Side-chain substitutions in a nanobody designed against ThiS

The starting design is a nanobody that sits against the strands and C-terminal tail of ThiS, a thiamine biosynthesis protein from Bacillota. All structures and binding effects described here are computed predictions, not measurements.

Target sequence: MTIIVNGENINIPESVNTLQDLVHHYNLENKIIVIEQNKEIISQNNYHQQILKNNDVIEIVNFVGGG

Starting nanobody: QVQLVETGGGLVQPGGSLRLSCTASGYTFDDYFDNWVRQAPGKGLEWLSGIYSSDGEAYYVDSVKGRFTISRDNAKNTLYLQMNSLQPDDTAVYFCARIVIPSPGIYEIYWGQGTQVTVSS

Computed backbone of the complex, before any changes:
Amino acid sequence: MTIIVNGENINIPESVNTLQDLVHHYNLENKIIVIEQNKEIISQNNYHQQILKNNDVIEIVNFVGGG
Amino acid sequence: QVQLVETGGGLVQPGGSLRLSCTASGYTFDDYFDNWVRQAPGKGLEWLSGIYSSDGEAYYVDSVKGRFTISRDNAKNTLYLQMNSLQPDDTAVYFCARIVIPSPGIYEIYWGQGTQVTVSS
């Protein structure tokens, strides 16, 4: 599957199906982030349920200094 | 719960200045991280700056260092962003966001409604 993350096309493994899987793929579980999927902010409580689709446009914003 | 309301946006000429305010009300936490985030037309969210309640330590994205200053007035429960030397590229909706960590490994982000800043001659 191919998606766009922060303006870059990426191929993701078939095992990456949800936003939570994508967070894990980037090792962001312990970071404070916001995700937009196709211009819609997705609540972190919904990451496990939010399905990735081919050509999804994903923006991941990391809040720097959180820690 | 926490409610955030931004004010201070508007139209300004290039080279101008604005001060944004974000007033918090509702449930209070001892420790939180207050932030400014903007969204330009047709673009994604851009984190700009954050400040910790505990020690007042402030952080900035490189593109705004020296032009923008984040600050907080604890007595008024109000977050500020002083924006100087504004350019057309700074045109966006500006949001304040409060991050709280109620337990280890869990964080919540509270958002304001946003305030429009337009930099144009």
């Amino acid at each position: 599957m191919t998606i766009i993350v922060n303006g870059e096309n990426i191929n993701i493994p078939e095992s990456v199906n949800t936003l939570q899987d994508l967070v894990h793929h980037y090792n962001l579980e312990n970071k404070i982030i916001v995700i937009e999927q196709n211009k819609e902010i997705i609540s972190q409580n919904n990451y496990h349920q939010q399905i990735l689709k081919n050509n999804d446009v994903i923006e991941i914003v990391n809040f720097v200094g959180g820690g | 719960q926490v409610q955030l309301v931004e004010t201070g946006g508007g139209l300004v000429q290039p080279g101008g200045s604005l001060r944004l305010s974000c007033t918090a009300s509702g449930y209070t936490f001892d420790d939180y991280f207050d932030n400014w985030v903007r969204q330009a037309p047709g673009k994604g969210l851009e984190w700009l700056s954050g400040i910790y309640s505990s020690d007042g330590e402030a952080y900035y994205v490189d593109s705004v260092k020296g032009r923008f200053t984040i600050s907080r007035d604890n007595a008024k429960n109000t977050l500020y962003l002083q924006m100087n030397s504004l350019q057309p590229d700074d045109t966006a909706v500006y949001f304040c966001a409060r991050i709280v960590i109620p337990s280890p490994g869990i964080y919540e982000i509270y958002w304001g409604q946003g305030t429009q800043v337009t930099v144009s001659s």

Numbering is sequential along each chain and follows no antibody scheme. The binder's Asn35, Val37, Trp47, Ile99, Ile109 and Trp111 surround target Phe63, while its Phe33, Tyr52 and Tyr59 meet the tail glycines. In CDR3, Tyr107 reaches target Ile32, Ile33 and Gln44, and in the framework, Gln39 and Leu45 meet target Glu36. This design is the first running best.

The first variant is F33W/Y107G. Binder Phe33 rests on target Gly65 and Gly66, and Tyr107 lies against target Ile32 and Gln44 while hydrogen bonding to the Ile33 backbone. The call on predicted binding is worse. The variant cannot be placed reliably, so its contacts are unknown. Losing the tyrosine side chain or crowding the tail with tryptophan could each be responsible.

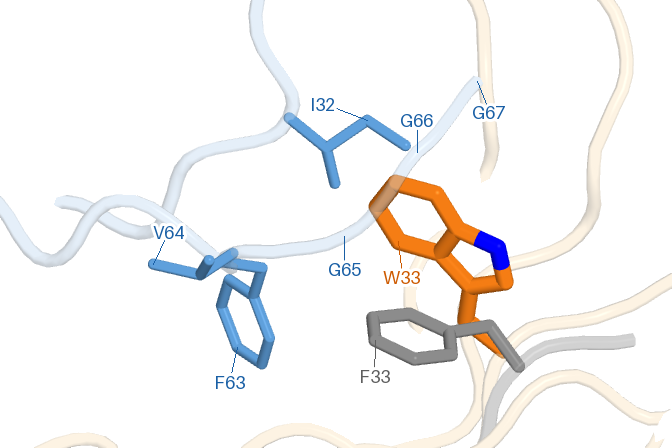
F33W near target Ile32 and Phe63 through Gly67, with the old side chain gray, the new one orange and target residues blue. These views use one predicted model apiece and draw its polar contacts as dashes; the description keeps to bonds found in a majority of the models.

N35Y/Y59S/I99V replaces binder Asn35, which touches target Phe63; Tyr59, which touches target Gly65; and Ile99, which spans target Ile32 and Phe63. As a variant of the running best, it is predicted to be a far weaker binder. Its position on the target is uncertain. One possibility is that a tyrosine at binder position 35 takes space that target Phe63 needs.

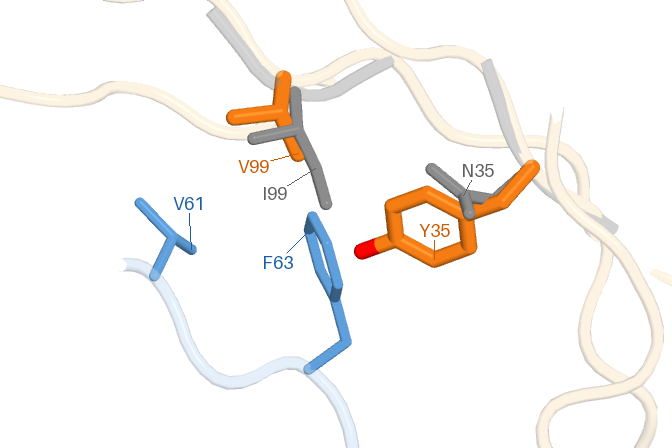
I99V and N35Y near target Val61 and Phe63, with the old binder overlaid on the new pose.

F33Y/I99A adds a hydroxyl to the binder ring over target Gly65 and Gly66, and shortens the side chain touching target Ile32 and Phe63. Following these substitutions, the modelled complex is more stable, and the variant becomes the running best. Binder Tyr33 now lies along the target from Phe63 to Gly66 and hydrogen bonds to the Val64 backbone. Ala99 touches only target Ile32, and binder Ala97 gains contact with Phe63. The hydroxyl plausibly secures the exposed tail backbone while alanine lets Phe63 settle in, though the two effects are not separated here.

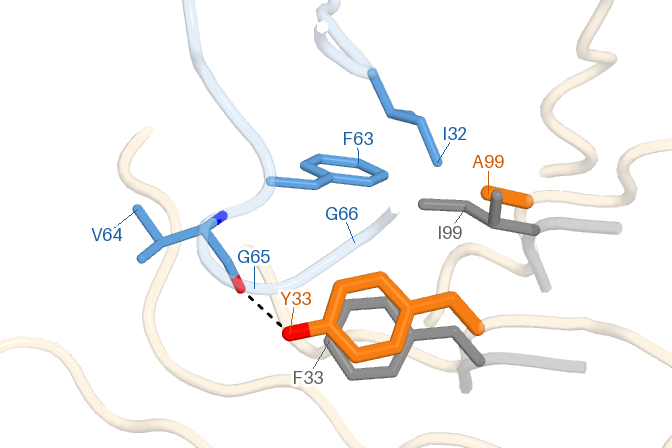
F33Y and I99A with target Ile32 and Phe63 through Gly66.

Y33F/N35V/Y107F makes three binder positions nonpolar. Tyr33 and Tyr107 hydrogen bond to the target backbone at Val64 and Ile33, respectively, and Asn35 borders target Phe63. The predicted direction for binding is steeply downward. No dependable pose emerges, but phenylalanine lacks the hydroxyl for either bond, which may explain part of the loss.

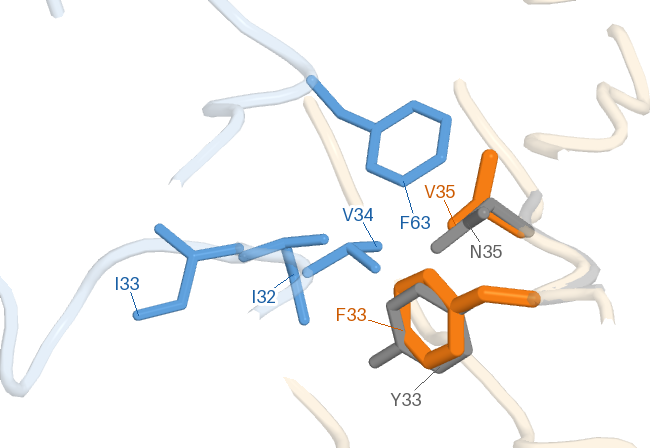
Y33F and N35V near target Ile32, Ile33, Val34 and Phe63, with the old binder overlaid on the new pose.

A97T/Y107I/I109L alters binder Ala97 and Ile109, both against target Phe63, and Tyr107, beside target Ile32, Ile33 and Gln44. Predicted affinity decreases relative to the running best. Thr97 only grazes Phe63, Leu109 still touches it, and binder Tyr33 loses contact with it. Ile107 meets target Asn30, Lys31 and Ile32 but makes no bond to Ile33. Both the missing bond and a looser pocket probably contribute.

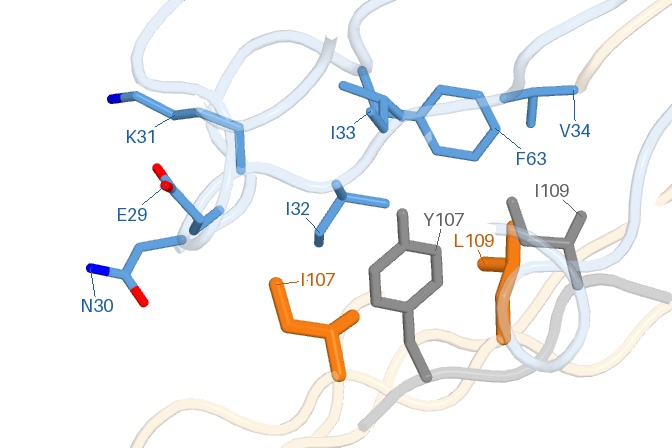
Y107I and I109L with target Glu29 through Val34 and Phe63.

A99I/P104E returns binder Ala99, which touches target Ile32, to isoleucine and replaces Pro104, which has no lasting contact. The computed call is worse. Ile99 reaches target Phe63 again, but binder Ala97 and Ile109 lose it, and binder Gly105 loses its backbone hydrogen bond to target Gln44. Glu104 finds no partner. The larger residue at 99 may hold Phe63 away from the rest of its pocket, although removing proline could also reshape CDR3.

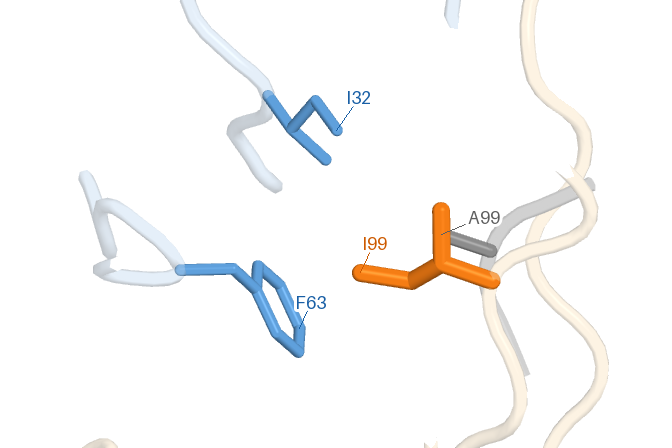
A99I with target Ile32 and Phe63.

Y33F/E57A/S103G changes binder Tyr33, which follows the target tail and bonds to Val64, together with Glu57 and Ser103, neither in steady contact. This variant is expected to bind far more weakly than the running best. Phe33 retains target Gly65 and Gly66 but gives up Phe63, Val64 and the hydrogen bond. Ala57 and Gly103 remain off the interface, making the lost hydroxyl the likeliest cause, though it is not tested alone.

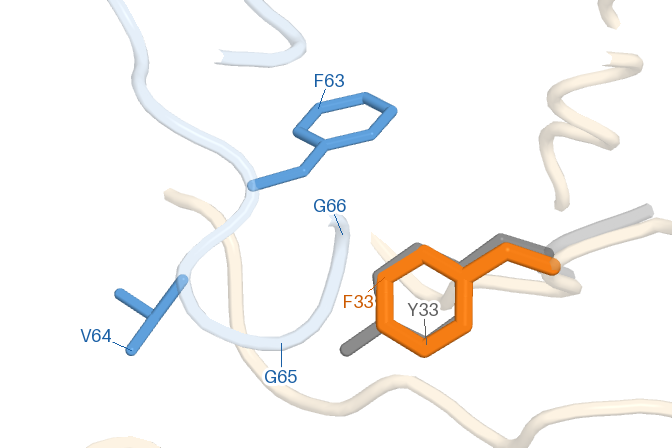
Y33F with target Phe63, Val64, Gly65 and Gly66.

N35R/Y59F/Y107F replaces binder Asn35 at target Phe63, Tyr59 at target Gly65, and Tyr107 at target Ile32, Ile33 and Gln44. Following these changes, the complex is predicted to be much less stable. Its geometry is too uncertain to read contacts from. Burying a long, charged arginine in a largely hydrophobic pocket would be costly, and Phe107 cannot supply the tyrosine's side-chain hydrogen bond.

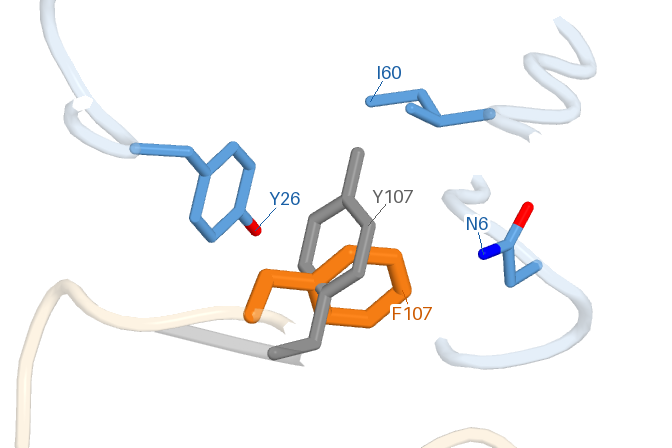
Y107F near target Asn6, Tyr26 and Ile60, with the old binder overlaid on the new pose.

N35W/Y107R/I109R changes two binder neighbors of target Phe63, Asn35 and Ile109, plus the Tyr107 that bonds to target Ile33. Predicted binding moves sharply downward, and the model settles on no trustworthy arrangement. Tryptophan may overfill the pocket, and the arginines bring charge to positions that had faced mostly nonpolar surface.

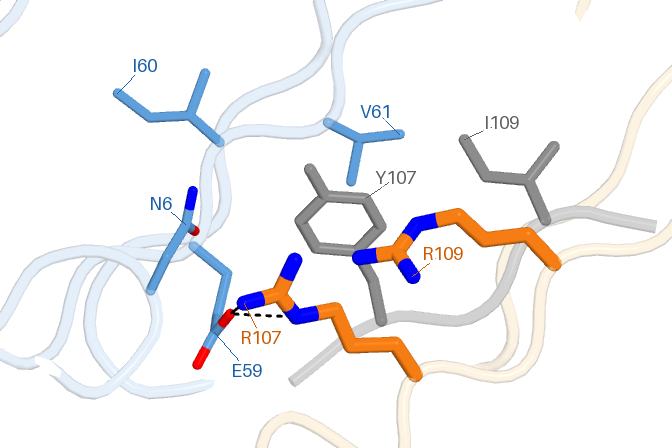
Y107R and I109R near target Asn6, Glu59, Ile60 and Val61, with the old binder overlaid on the new pose.

Y59H/A99F/I101L involves binder Tyr59, on target Gly65, and Ala99 and Ile101, both on target Ile32. Computed affinity falls far below that of the running best. Without a reliable pose the cause stays open, but a bulky ring at binder position 99 would fit poorly if space there is limited.

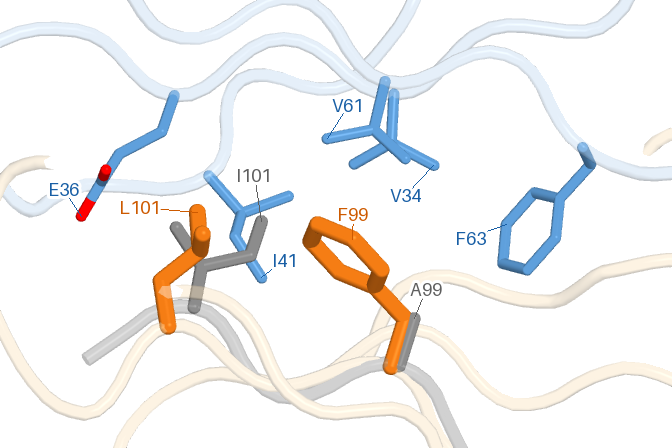
A99F and I101L near target Val34, Glu36, Ile41, Val61 and Phe63, with the old binder overlaid on the new pose.

F29A/I106V trims binder Phe29, which has no steady target contact, and Ile106, which just brushes target Gln44. The call on predicted binding is better, and both substitutions join the running best. Ala29 stays off the interface and Val106 brushes Gln44 as before, so the contacts do not explain the gain.

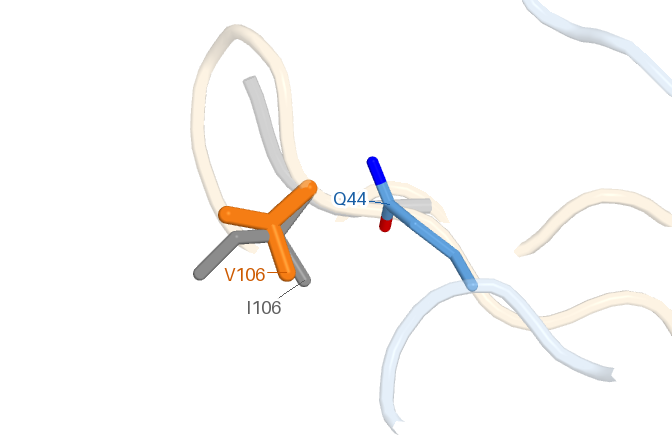
I106V with target Gln44.

Y52W/A99V enlarges two binder residues. Tyr52 rests on target Gly65 and hydrogen bonds to the backbone of Gly65 and Gly67, while Ala99 touches target Ile32. As a variant of the running best, this is a weaker binder in the model. Trp52 keeps the Gly65 bond and lies on Gly66, without the Gly67 bond. Val99 reaches target Phe63, and binder Tyr33 loses contact with that ring. As with isoleucine, a branched side chain at 99 may disturb the pocket, but either substitution could be at fault.

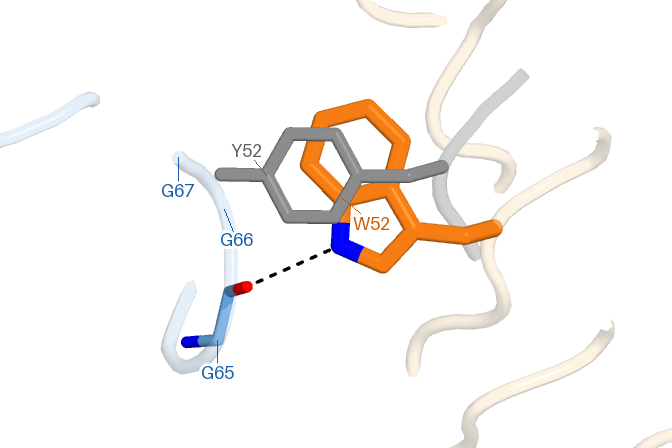
Y52W with target Gly65, Gly66 and Gly67.

Y52W/A58I/P102L replaces the same tail-binding Tyr52, now along with binder Ala58 and Pro102, which have no persistent contacts. Following these substitutions, the predicted complex is more stable, and all three are carried into the running best. Trp52 bonds to the target Gly65 backbone and touches both Gly66 and Ile32, while binder Ile101 leaves Ile32. The broad indole may help by bridging the tail and the Ile32 loop, though Ile58 and Leu102, still off the interface, could act indirectly. This also points to Val99 as the likelier liability in the previous variant.

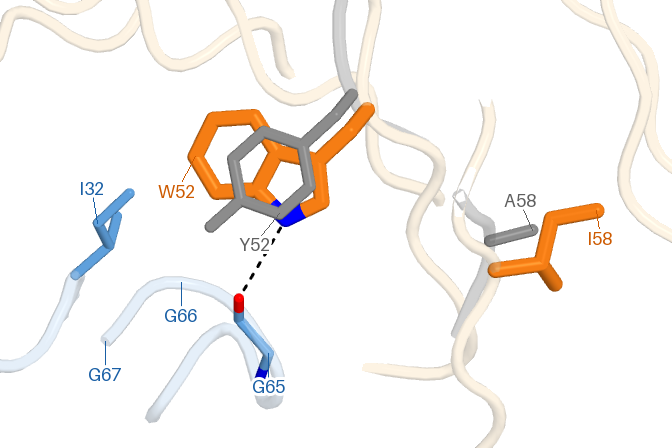
Y52W and A58I with target Ile32 and Gly65 through Gly67.

T28I/I109A changes binder Thr28, which has no regular contact, and Ile109, which sits against target Phe63. The direction of predicted binding is strongly downward. Ala109 no longer reaches Phe63 and only skims target Val34, while binder Leu45 picks up target Val61. Since Ile28 stays off the interface, a gap in the pocket wall is the probable cause.

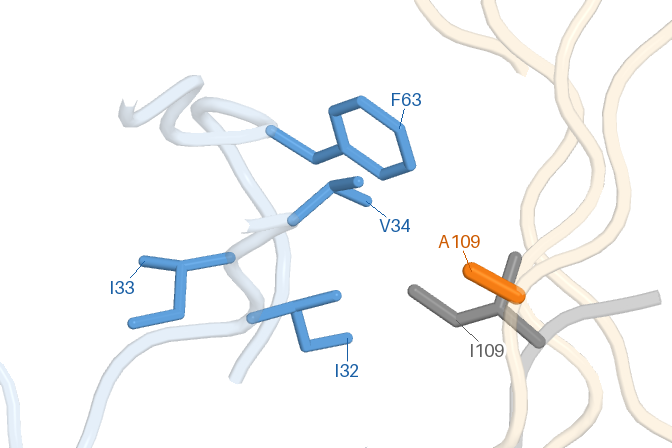
I109A with target Ile32, Ile33, Val34 and Phe63.

Y33S/W52N puts small polar residues in place of binder Tyr33, which covers target Phe63 through Gly66, and Trp52, which meets target Ile32, Gly65 and Gly66. Expected affinity decreases greatly relative to the running best. Both new residues touch only target Val64, and binder Tyr59 leaves Gly65. Ser33 keeps the Val64 backbone bond, and binder Asn35 and Gln39 even gain hydrogen bonds, to target Val64 and Glu36. Such bonds apparently cannot replace flat rings lying against glycines, which offer only backbone to pack against.

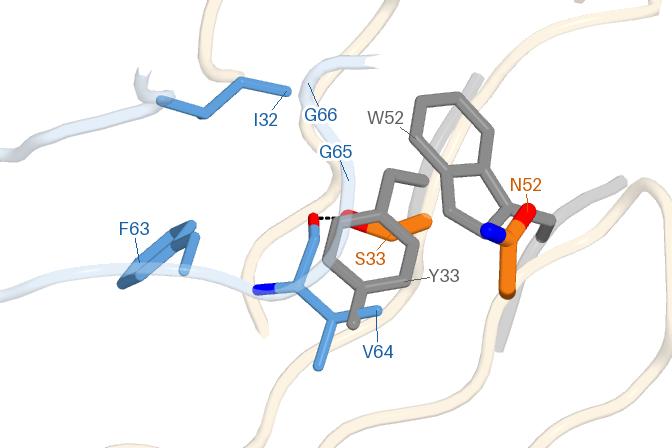
Y33S and W52N with target Ile32 and Phe63 through Gly66.

W52K/A97W/V106N replaces binder Trp52, between target Ile32 and the tail; Ala97, against target Phe63; and Val106, at the edge of target Gln44. The computed call is far worse. Lys52 retains only the Gly65 backbone bond, and Asn106 remains marginal. Trp97 contacts target Val34, Ile41 and Phe63, but binder Val37 loses Phe63 and binder Trp111 loses both Val34 and Phe63. Despite some new contacts nearby, the bulky ring seems to displace the framework from the target, while lysine leaves the tail less covered.

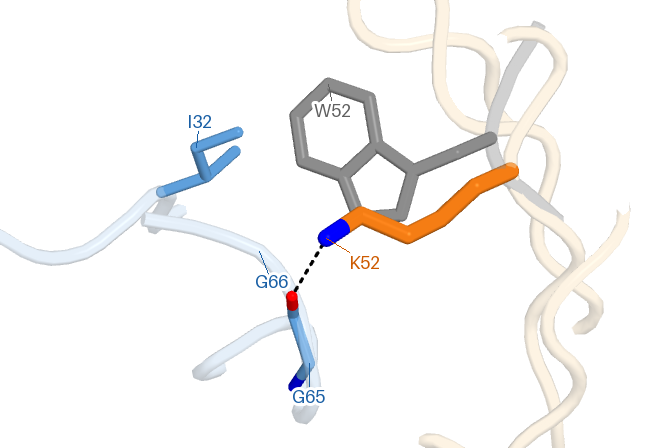
W52K with target Ile32, Gly65 and Gly66.

W52H/Y107N shrinks two binder rings that touch target Ile32: Trp52, also bonded to target Gly65, and Tyr107, also bonded to target Ile33 and Gln44. The variant is predicted to be a much weaker binder than the running best. His52 makes no steady contact. Asn107 keeps Ile32 and its own backbone bond to Gln44, but loses the Ile33 bond. Binder Tyr33 shifts toward Ile32 and away from target Phe63 and Val64, suggesting that these aromatic residues help keep one another's contacts in place.

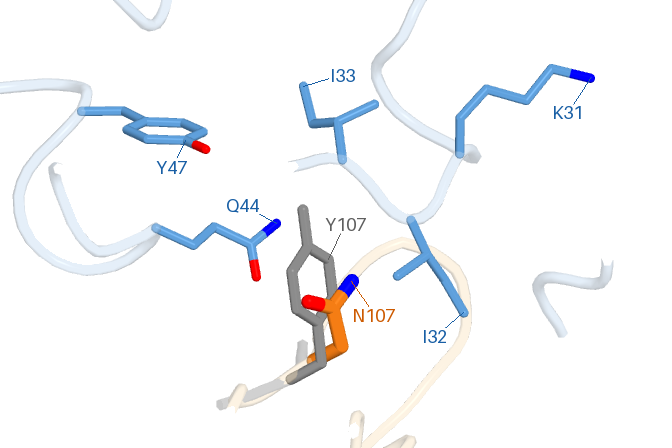
Y107N with target Lys31, Ile32, Ile33, Gln44 and Tyr47.

The best design overall carries F29A/F33Y/Y52W/A58I/I99A/P102L/I106V. It is predicted to bind far better than the starting design, and its interface is modelled with confidence.

Final nanobody: QVQLVETGGGLVQPGGSLRLSCTASGYTADDYYDNWVRQAPGKGLEWLSGIWSSDGEIYYVDSVKGRFTISRDNAKNTLYLQMNSLQPDDTAVYFCARAVILSPGVYEIYWGQGTQVTVSS

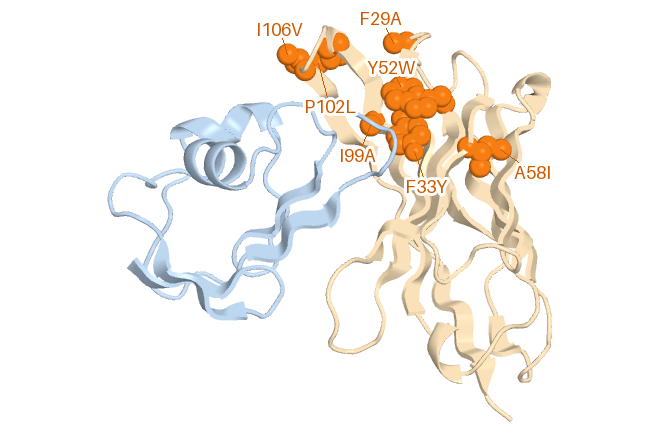
The final complex, with the target pale blue, the binder pale orange and the side chains that differ from the start as orange spheres.

Against this target, the predictions favor a close-fitting, mostly hydrophobic pocket for Phe63, lined by binder Tyr33, Asn35, Val37, Trp47, Ala97, Ile109 and Trp111. They favor alanine at binder positions 97 and 99 and a substantial aliphatic side chain at 109. Every variant replacing Asn35 fares much worse, though always alongside other substitutions.

Around the pocket, they favor aromatic residues that can also hydrogen bond to the target backbone: binder Tyr33 to Val64, Trp52 (or the original tyrosine) to Gly65, and Tyr107 to Ile33, with binder Tyr59 adding cover over Gly65. They argue against removing the hydroxyls at 33 and 107, shrinking these rings, or adding bulk or charge around target Phe63. Because every variant combines substitutions, these preferences are inferences from recurring patterns.